A nanobody against a Streptomyces CPCC domain protein

The nanobody covers a mostly helical surface of its target, a cysteine-rich CPCC domain-containing protein from Streptomyces. Small and hydrophobic side chains lie there among charged ones, including several arginines. All structures here are computed, and each change in binding is a prediction that no measurement has confirmed.

Target sequence: MNKDPEYVCRICGFDFEDVATWECGFPQYVICICCGMESGLEDTDLEKVRNYRAEWVANGALWASPRHQPENWDVLAQMANISAGWR

Starting nanobody: QVQLVESGGGVVQPGRSLRLSCAASGSILSIEVAGWYRQAPGKQRELVASILLDSDKRNYADSVKGRFTISRDNSKNTMYLQMNSLKPEDTAVYYCYALAYDDDDDDESEDFFYWGQGTQVTVSS

The predicted pose of the binder on its target:
Amino acid sequence: MNKDPEYVCRICGFDFEDVATWECGFPQYVICICCGMESGLEDTDLEKVRNYRAEWVANGALWASPRHQPENWDVLAQMANISAGWR
Amino acid sequence: QVQLVESGGGVVQPGRSLRLSCAASGSILSIEVAGWYRQAPGKQRELVASILLDSDKRNYADSVKGRFTISRDNSKNTMYLQMNSLKPEDTAVYYCYALAYDDDDDDESEDFFYWGQGTQVTVSS
């Protein structure tokens, strides 16, 4: 397990910047405003992460909170933030 | 690794149709999602249509529902986008994409989201 805090959503690559989604292997139960995943629910292992991501991408990579979607949002650039261990 | 090659773009008048093709090669059995996105000049990339390969479930952006149809021919490893009733707003470079996971630990690649080179579609009177 990575002991460093995780600030990037394991599913979609959304960067929470200074709000950790996981710390020391423990979920912080933060809801991603982009893909809608709550850390600790269906992001606990790679198989679950990949299943949720596949459904999210197939449904159009829509924001769970559309009002927070940036004007120049680029799904490709955001997914590039996903660490190698969660790809 | 997955390689994707798009074709079928062109210049057409509003109201006409085009059919795009996306030929896949490489680790094609590792593909879980395939589909199309598009990008117009000065605009954000837009996911247009997709297929979940396990379930054959298909989804479309609201802007193309009822006009575009995604399909596949597994014998040719090719995916298609039938674009009917084209509008000037559909003008963009269209890219096929694939979400694919190669779980071989000896693989030095960390890529999991693959994109083609793009094909231009221009709808102009």

Residues are numbered sequentially along each chain, without an antibody numbering scheme. Every replacement is in the nanobody, and each variant is built on and compared with the best design so far.

What does L99F do in CDR3? The predicted effect is positive. Leu99 packs on the target's Arg53 and Ala54, whereas Phe99 lies against Arg53, Val57 and Met79. The larger ring probably helps by bridging hydrophobic side chains from two helical stretches, although the nanobody's Gln44 loses its hydrogen bonds to the target's backbone. L99F is carried forward.

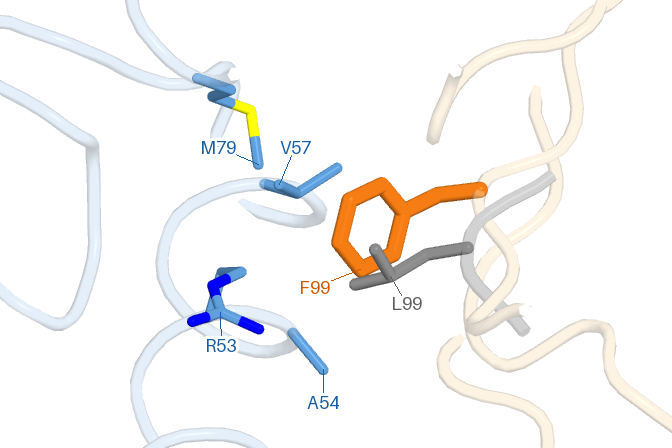
L99F beside the target's Arg53, Ala54, Val57 and Met79, with the old side chain gray, the new one orange and target residues blue. The close-ups each come from a single predicted structure, whose polar contacts are dashed; some don't hold up in repeat predictions, and the text doesn't count them.

How does F113I fare, later in CDR3? Its predicted effect is strongly negative. Phe113 rests on the target's Val57 and Leu76, but with isoleucine the complex has no reliable modelled arrangement. Both residues are hydrophobic, so shape may be responsible, since isoleucine branches close to the backbone. Phe113 stays.

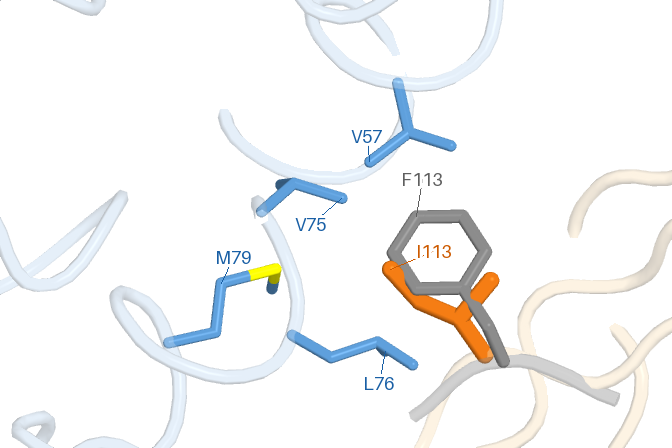
F113I laid onto the earlier design's pose, with the target's Val57, Val75, Leu76 and Met79.

What comes of D111Y, also in CDR3? This replacement has a positive predicted effect. Asp111 makes no lasting contact, while Tyr111 hydrogen-bonds to the target's Arg50 and Arg53 and packs against Arg53, Met79 and Arg87. Tyrosine plausibly suits arginines because it offers both a flat ring and a polar hydroxyl. The nanobody's Glu32 also gains a salt bridge to Arg50, and D111Y joins the best design so far.

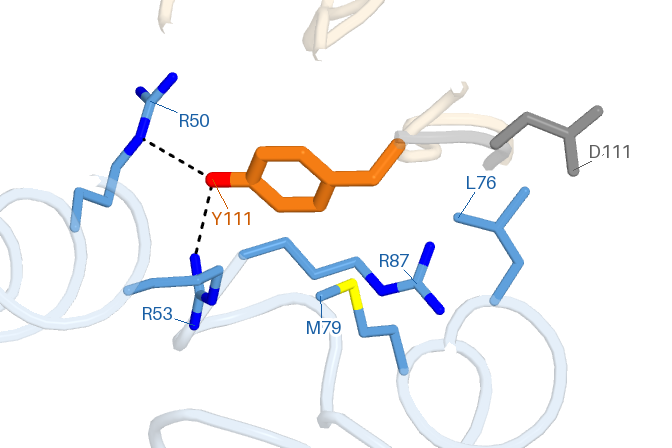
D111Y with the target's Arg50, Arg53, Leu76, Met79 and Arg87.

What happens when Y101L/F113A changes CDR3 in two places? Together they have a negative predicted effect. Tyr101 packs on the target's Arg50 and Arg87, which leucine only grazes. Phe113 covers the target's Val57, Val75 and Leu76, while alanine just brushes Leu76. Reduced packing is a likely cause, but the two replacements cannot be judged separately, and neither is kept.

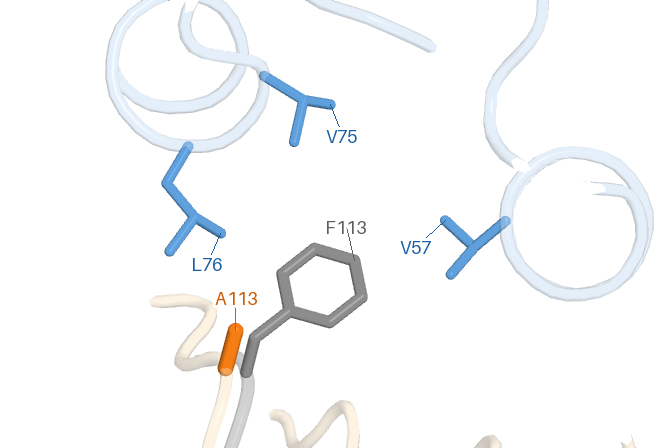
F113A with the target's Val57, Val75 and Leu76.

Does E110T, in CDR3, alter predicted binding? The effect is neutral. Glu110 only skims the target's Arg87, and threonine has no consistent contact, so the charge here appears to contribute little. Glu110 remains.

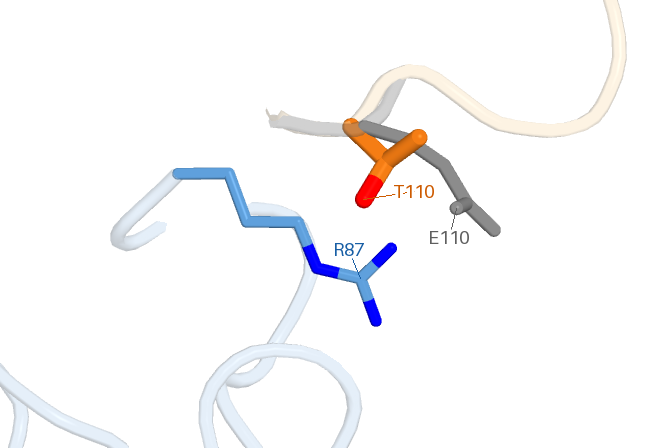
E110T near the target's Arg87.

What about Y97L, at the start of CDR3? Here the predicted effect is negative. Tyr97 makes only glancing contact with the target's Val57 and Ala58, and leucine loses it. The nanobody's Tyr111 also gives up its hydrogen bond to the target's Arg50. Such small changes do not fully explain the result, though the ring may help support the loop. Tyr97 is retained.

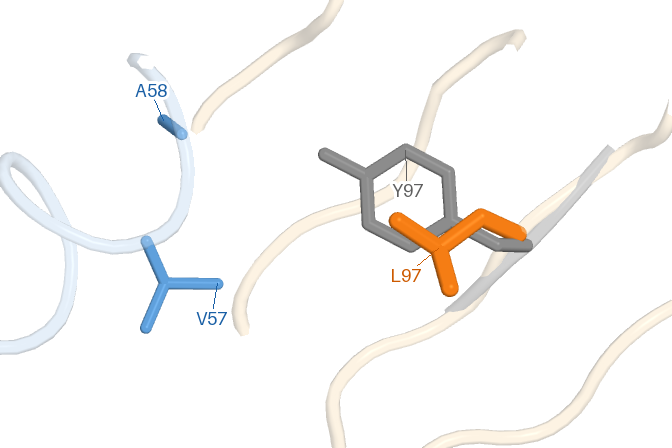
Y97L near the target's Val57 and Ala58.

Where does L52I in CDR2 lead? The predicted effect is essentially nil. Leucine and isoleucine both pack on the target's Ala54, Glu55 and Ala58, suggesting that this helical surface accepts either aliphatic shape. The design keeps Leu52.

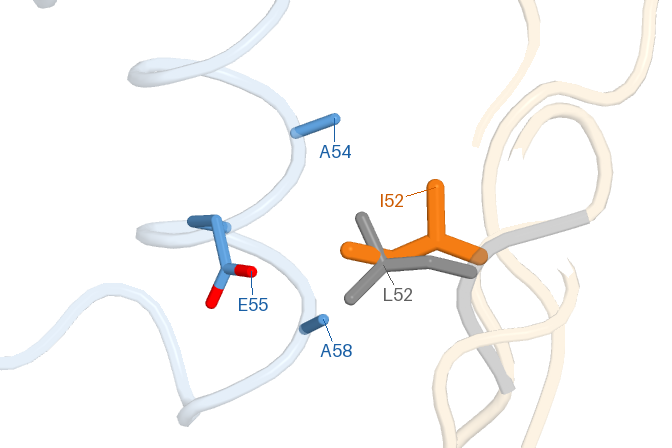
L52I against the target's Ala54, Glu55 and Ala58.

How does the CDR2 pair S50R/N59Y perform? Its predicted effect is negative by a wide margin. The nanobody's Ser50 sits against the target's Ala58 and hydrogen-bonds to its backbone, while the nanobody's Asn59 lightly touches the target's Ala58 and Asn59. The variant yields no dependable pose. Either larger side chain might crowd this close approach, and both are dropped.

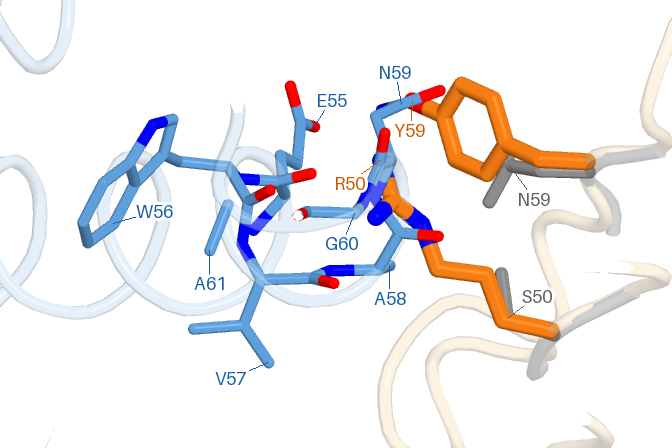
S50R/N59Y laid onto the earlier design's pose, with the target's Glu55 through Ala61.

What is the result of V33I in CDR1? A large negative effect is predicted. Val33 packs on the target's Ala54 and Ala58, and with isoleucine the nanobody cannot be placed confidently. Alanines let a partner come very near a helix, so there may be no room for even one extra carbon. Val33 stays.

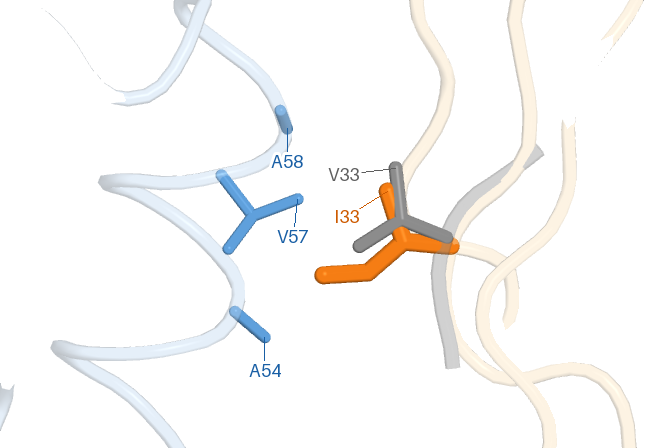
V33I laid onto the earlier design's pose, with the target's Ala54, Val57 and Ala58.

What follows from S50E/F112L, spanning CDR2 and CDR3? The predicted effect is sharply negative. Beforehand, Ser50 hydrogen-bonds to the backbone of the target's Ala58, and Phe112 has only marginal contact with the target's Leu76. Afterward, no convincing complex emerges. Glutamate is longer than serine and cannot donate that bond when charged, but the loss of the Phe112 ring could matter too. The pair is set aside.

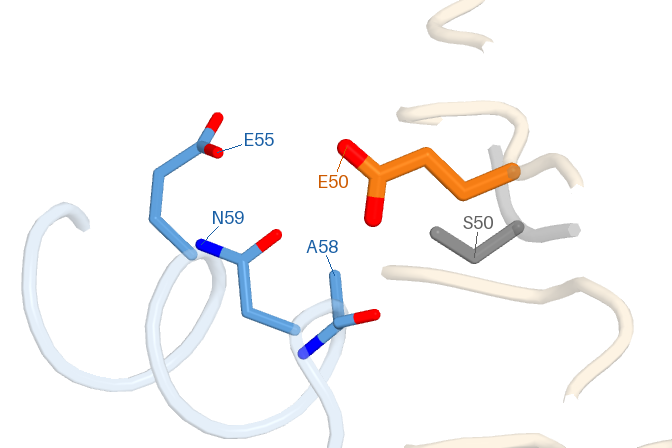
S50E with the target's Glu55, Ala58 and Asn59.

How does F113M compare in CDR3? Its predicted effect is negligible. Methionine keeps the packing on the target's Leu76, though not phenylalanine's contacts with Val57 and Val75. A flexible, unbranched chain may fit where isoleucine, tried on an earlier design, does not. With no gain, Phe113 remains.

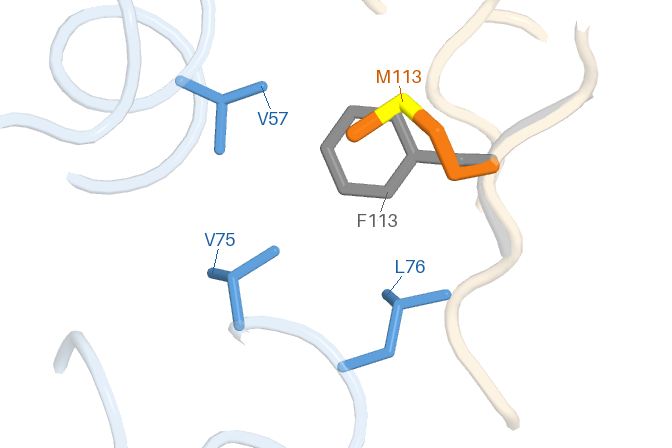
F113M with the target's Val57, Val75 and Leu76.

What does L52H bring to CDR2? The prediction is a negative effect. Histidine only brushes the target's Ala54, Glu55 and Ala58, all of which leucine packs against, and contacts elsewhere are reshuffled. A flat, polar ring probably matches this surface less well than leucine or isoleucine does. Leu52 is kept.

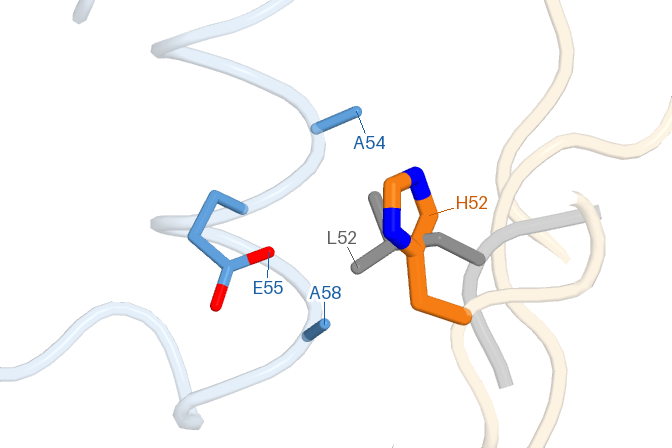
L52H beside the target's Ala54, Glu55 and Ala58.

And S50N/F113W, in CDR2 and CDR3? For this pair the predicted effect is heavily negative. With no trustworthy pose, neither Ser50's bond to the target's Ala58 nor Phe113's packing on the target's Val57, Val75 and Leu76 has an identifiable counterpart. Both new side chains are larger, and this variant alone cannot show which is responsible. Neither is adopted.

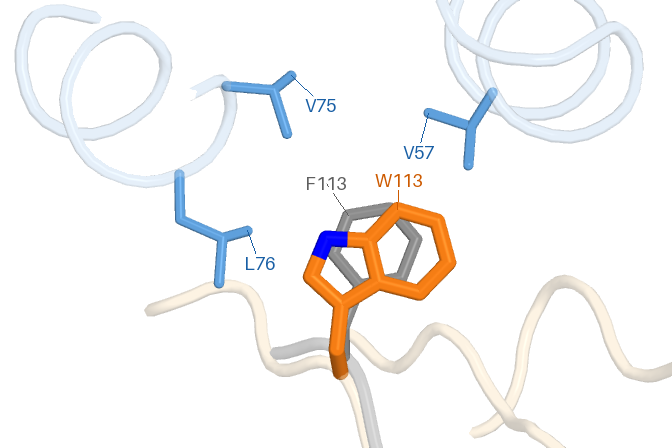
F113W with the target's Val57, Val75 and Leu76.

What changes with S50N/Y111E, in the same two loops? The predicted effect is negative. Asn50 preserves serine's packing and backbone hydrogen bond at the target's Ala58, which casts suspicion on tryptophan in the previous variant. Glu111 holds none of tyrosine's contacts with the target's Arg50, Arg53, Met79 and Arg87. Like the original aspartate, it fails to engage the arginines despite its opposite charge. The missing ring is the likelier cause, though it is not tested alone here, and both replacements are discarded.

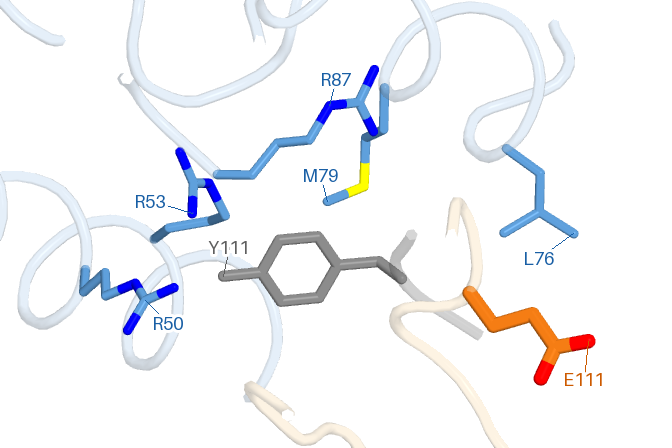
Y111E with the target's Arg50, Arg53, Leu76, Met79 and Arg87.

How does Y101I/S109P play out in CDR3? A positive effect is predicted. Ile101 has only faint contact with the target's Arg50 and Arg87, where tyrosine packs. Pro109 keeps serine's backbone hydrogen bond to Arg87 and adds packing against it. The nanobody's Asp103 gains a salt bridge to Arg50, and its Glu108 pairs with Arg87 and rests on the target's Ala84, while Glu32 and Tyr111 lose their bonds to Arg50. Proline may stiffen the loop in a useful shape, but neither replacement can be credited alone. Both are carried forward.

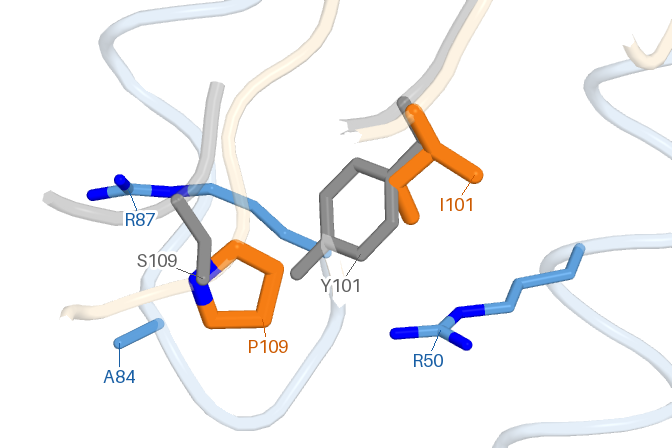
Y101I/S109P with the target's Arg50, Ala84 and Arg87.

What does D103Y do in that loop? The predicted effect is large and negative. Asp103 forms a salt bridge with the target's Arg50, whereas tyrosine hydrogen-bonds to that arginine and packs on it. These contacts apparently do not make up for the lost charge pairing, though they leave the size of the drop unexplained. Asp103 stays.

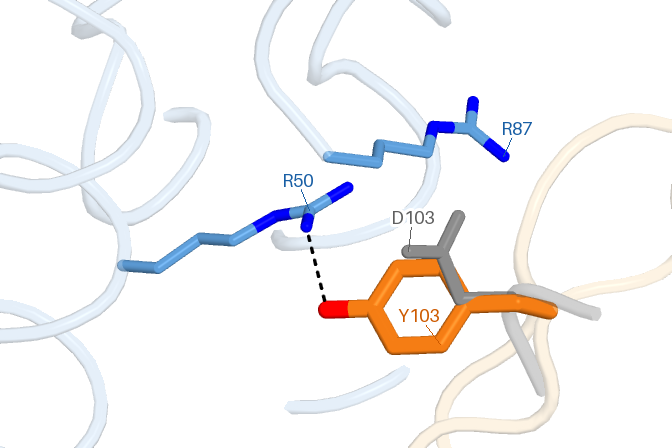
D103Y with the target's Arg50 and Arg87.

The best design overall carries L99F/Y101I/S109P/D111Y, all in CDR3. Its modelled interface is confident, and its predicted binding is far better than that of the starting nanobody.

Final nanobody: QVQLVESGGGVVQPGRSLRLSCAASGSILSIEVAGWYRQAPGKQRELVASILLDSDKRNYADSVKGRFTISRDNSKNTMYLQMNSLKPEDTAVYYCYAFAIDDDDDDEPEYFFYWGQGTQVTVSS

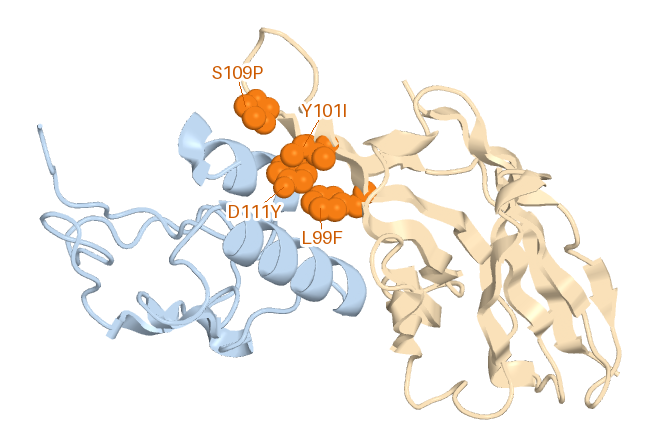
The whole final complex, with the target pale blue, the nanobody pale orange and side chains that differ from the start as orange spheres.

So what does this target want from a binder? Against its Ala54 and Ala58, the predictions favor a close fit from the nanobody's Val33, a small hydrogen-bond donor such as Ser50, and leucine or isoleucine at 52. Over the target's hydrophobic patch of Val57, Val75, Leu76 and Met79, they favor Phe99 together with phenylalanine or methionine at 113, with Tyr97 retained nearby.

Among the target's arginines, the favored chemistry depends on position: the nanobody's Tyr111 against Arg53 and Arg87, Asp103 opposite Arg50, and Pro109, introduced alongside Ile101, against Arg87. The nanobody's Glu108 and Lys57 form modelled salt bridges with the target's Arg87 and Glu55, respectively, though neither is varied.

The predictions argue against isoleucine at nanobody positions 33 and 113, histidine at 52, leucine at 97, tyrosine at 103 and an acidic side chain at 111. Long charged residues at 50 and tryptophan at 113 also look unfavorable, although they are seen only in pairs of replacements.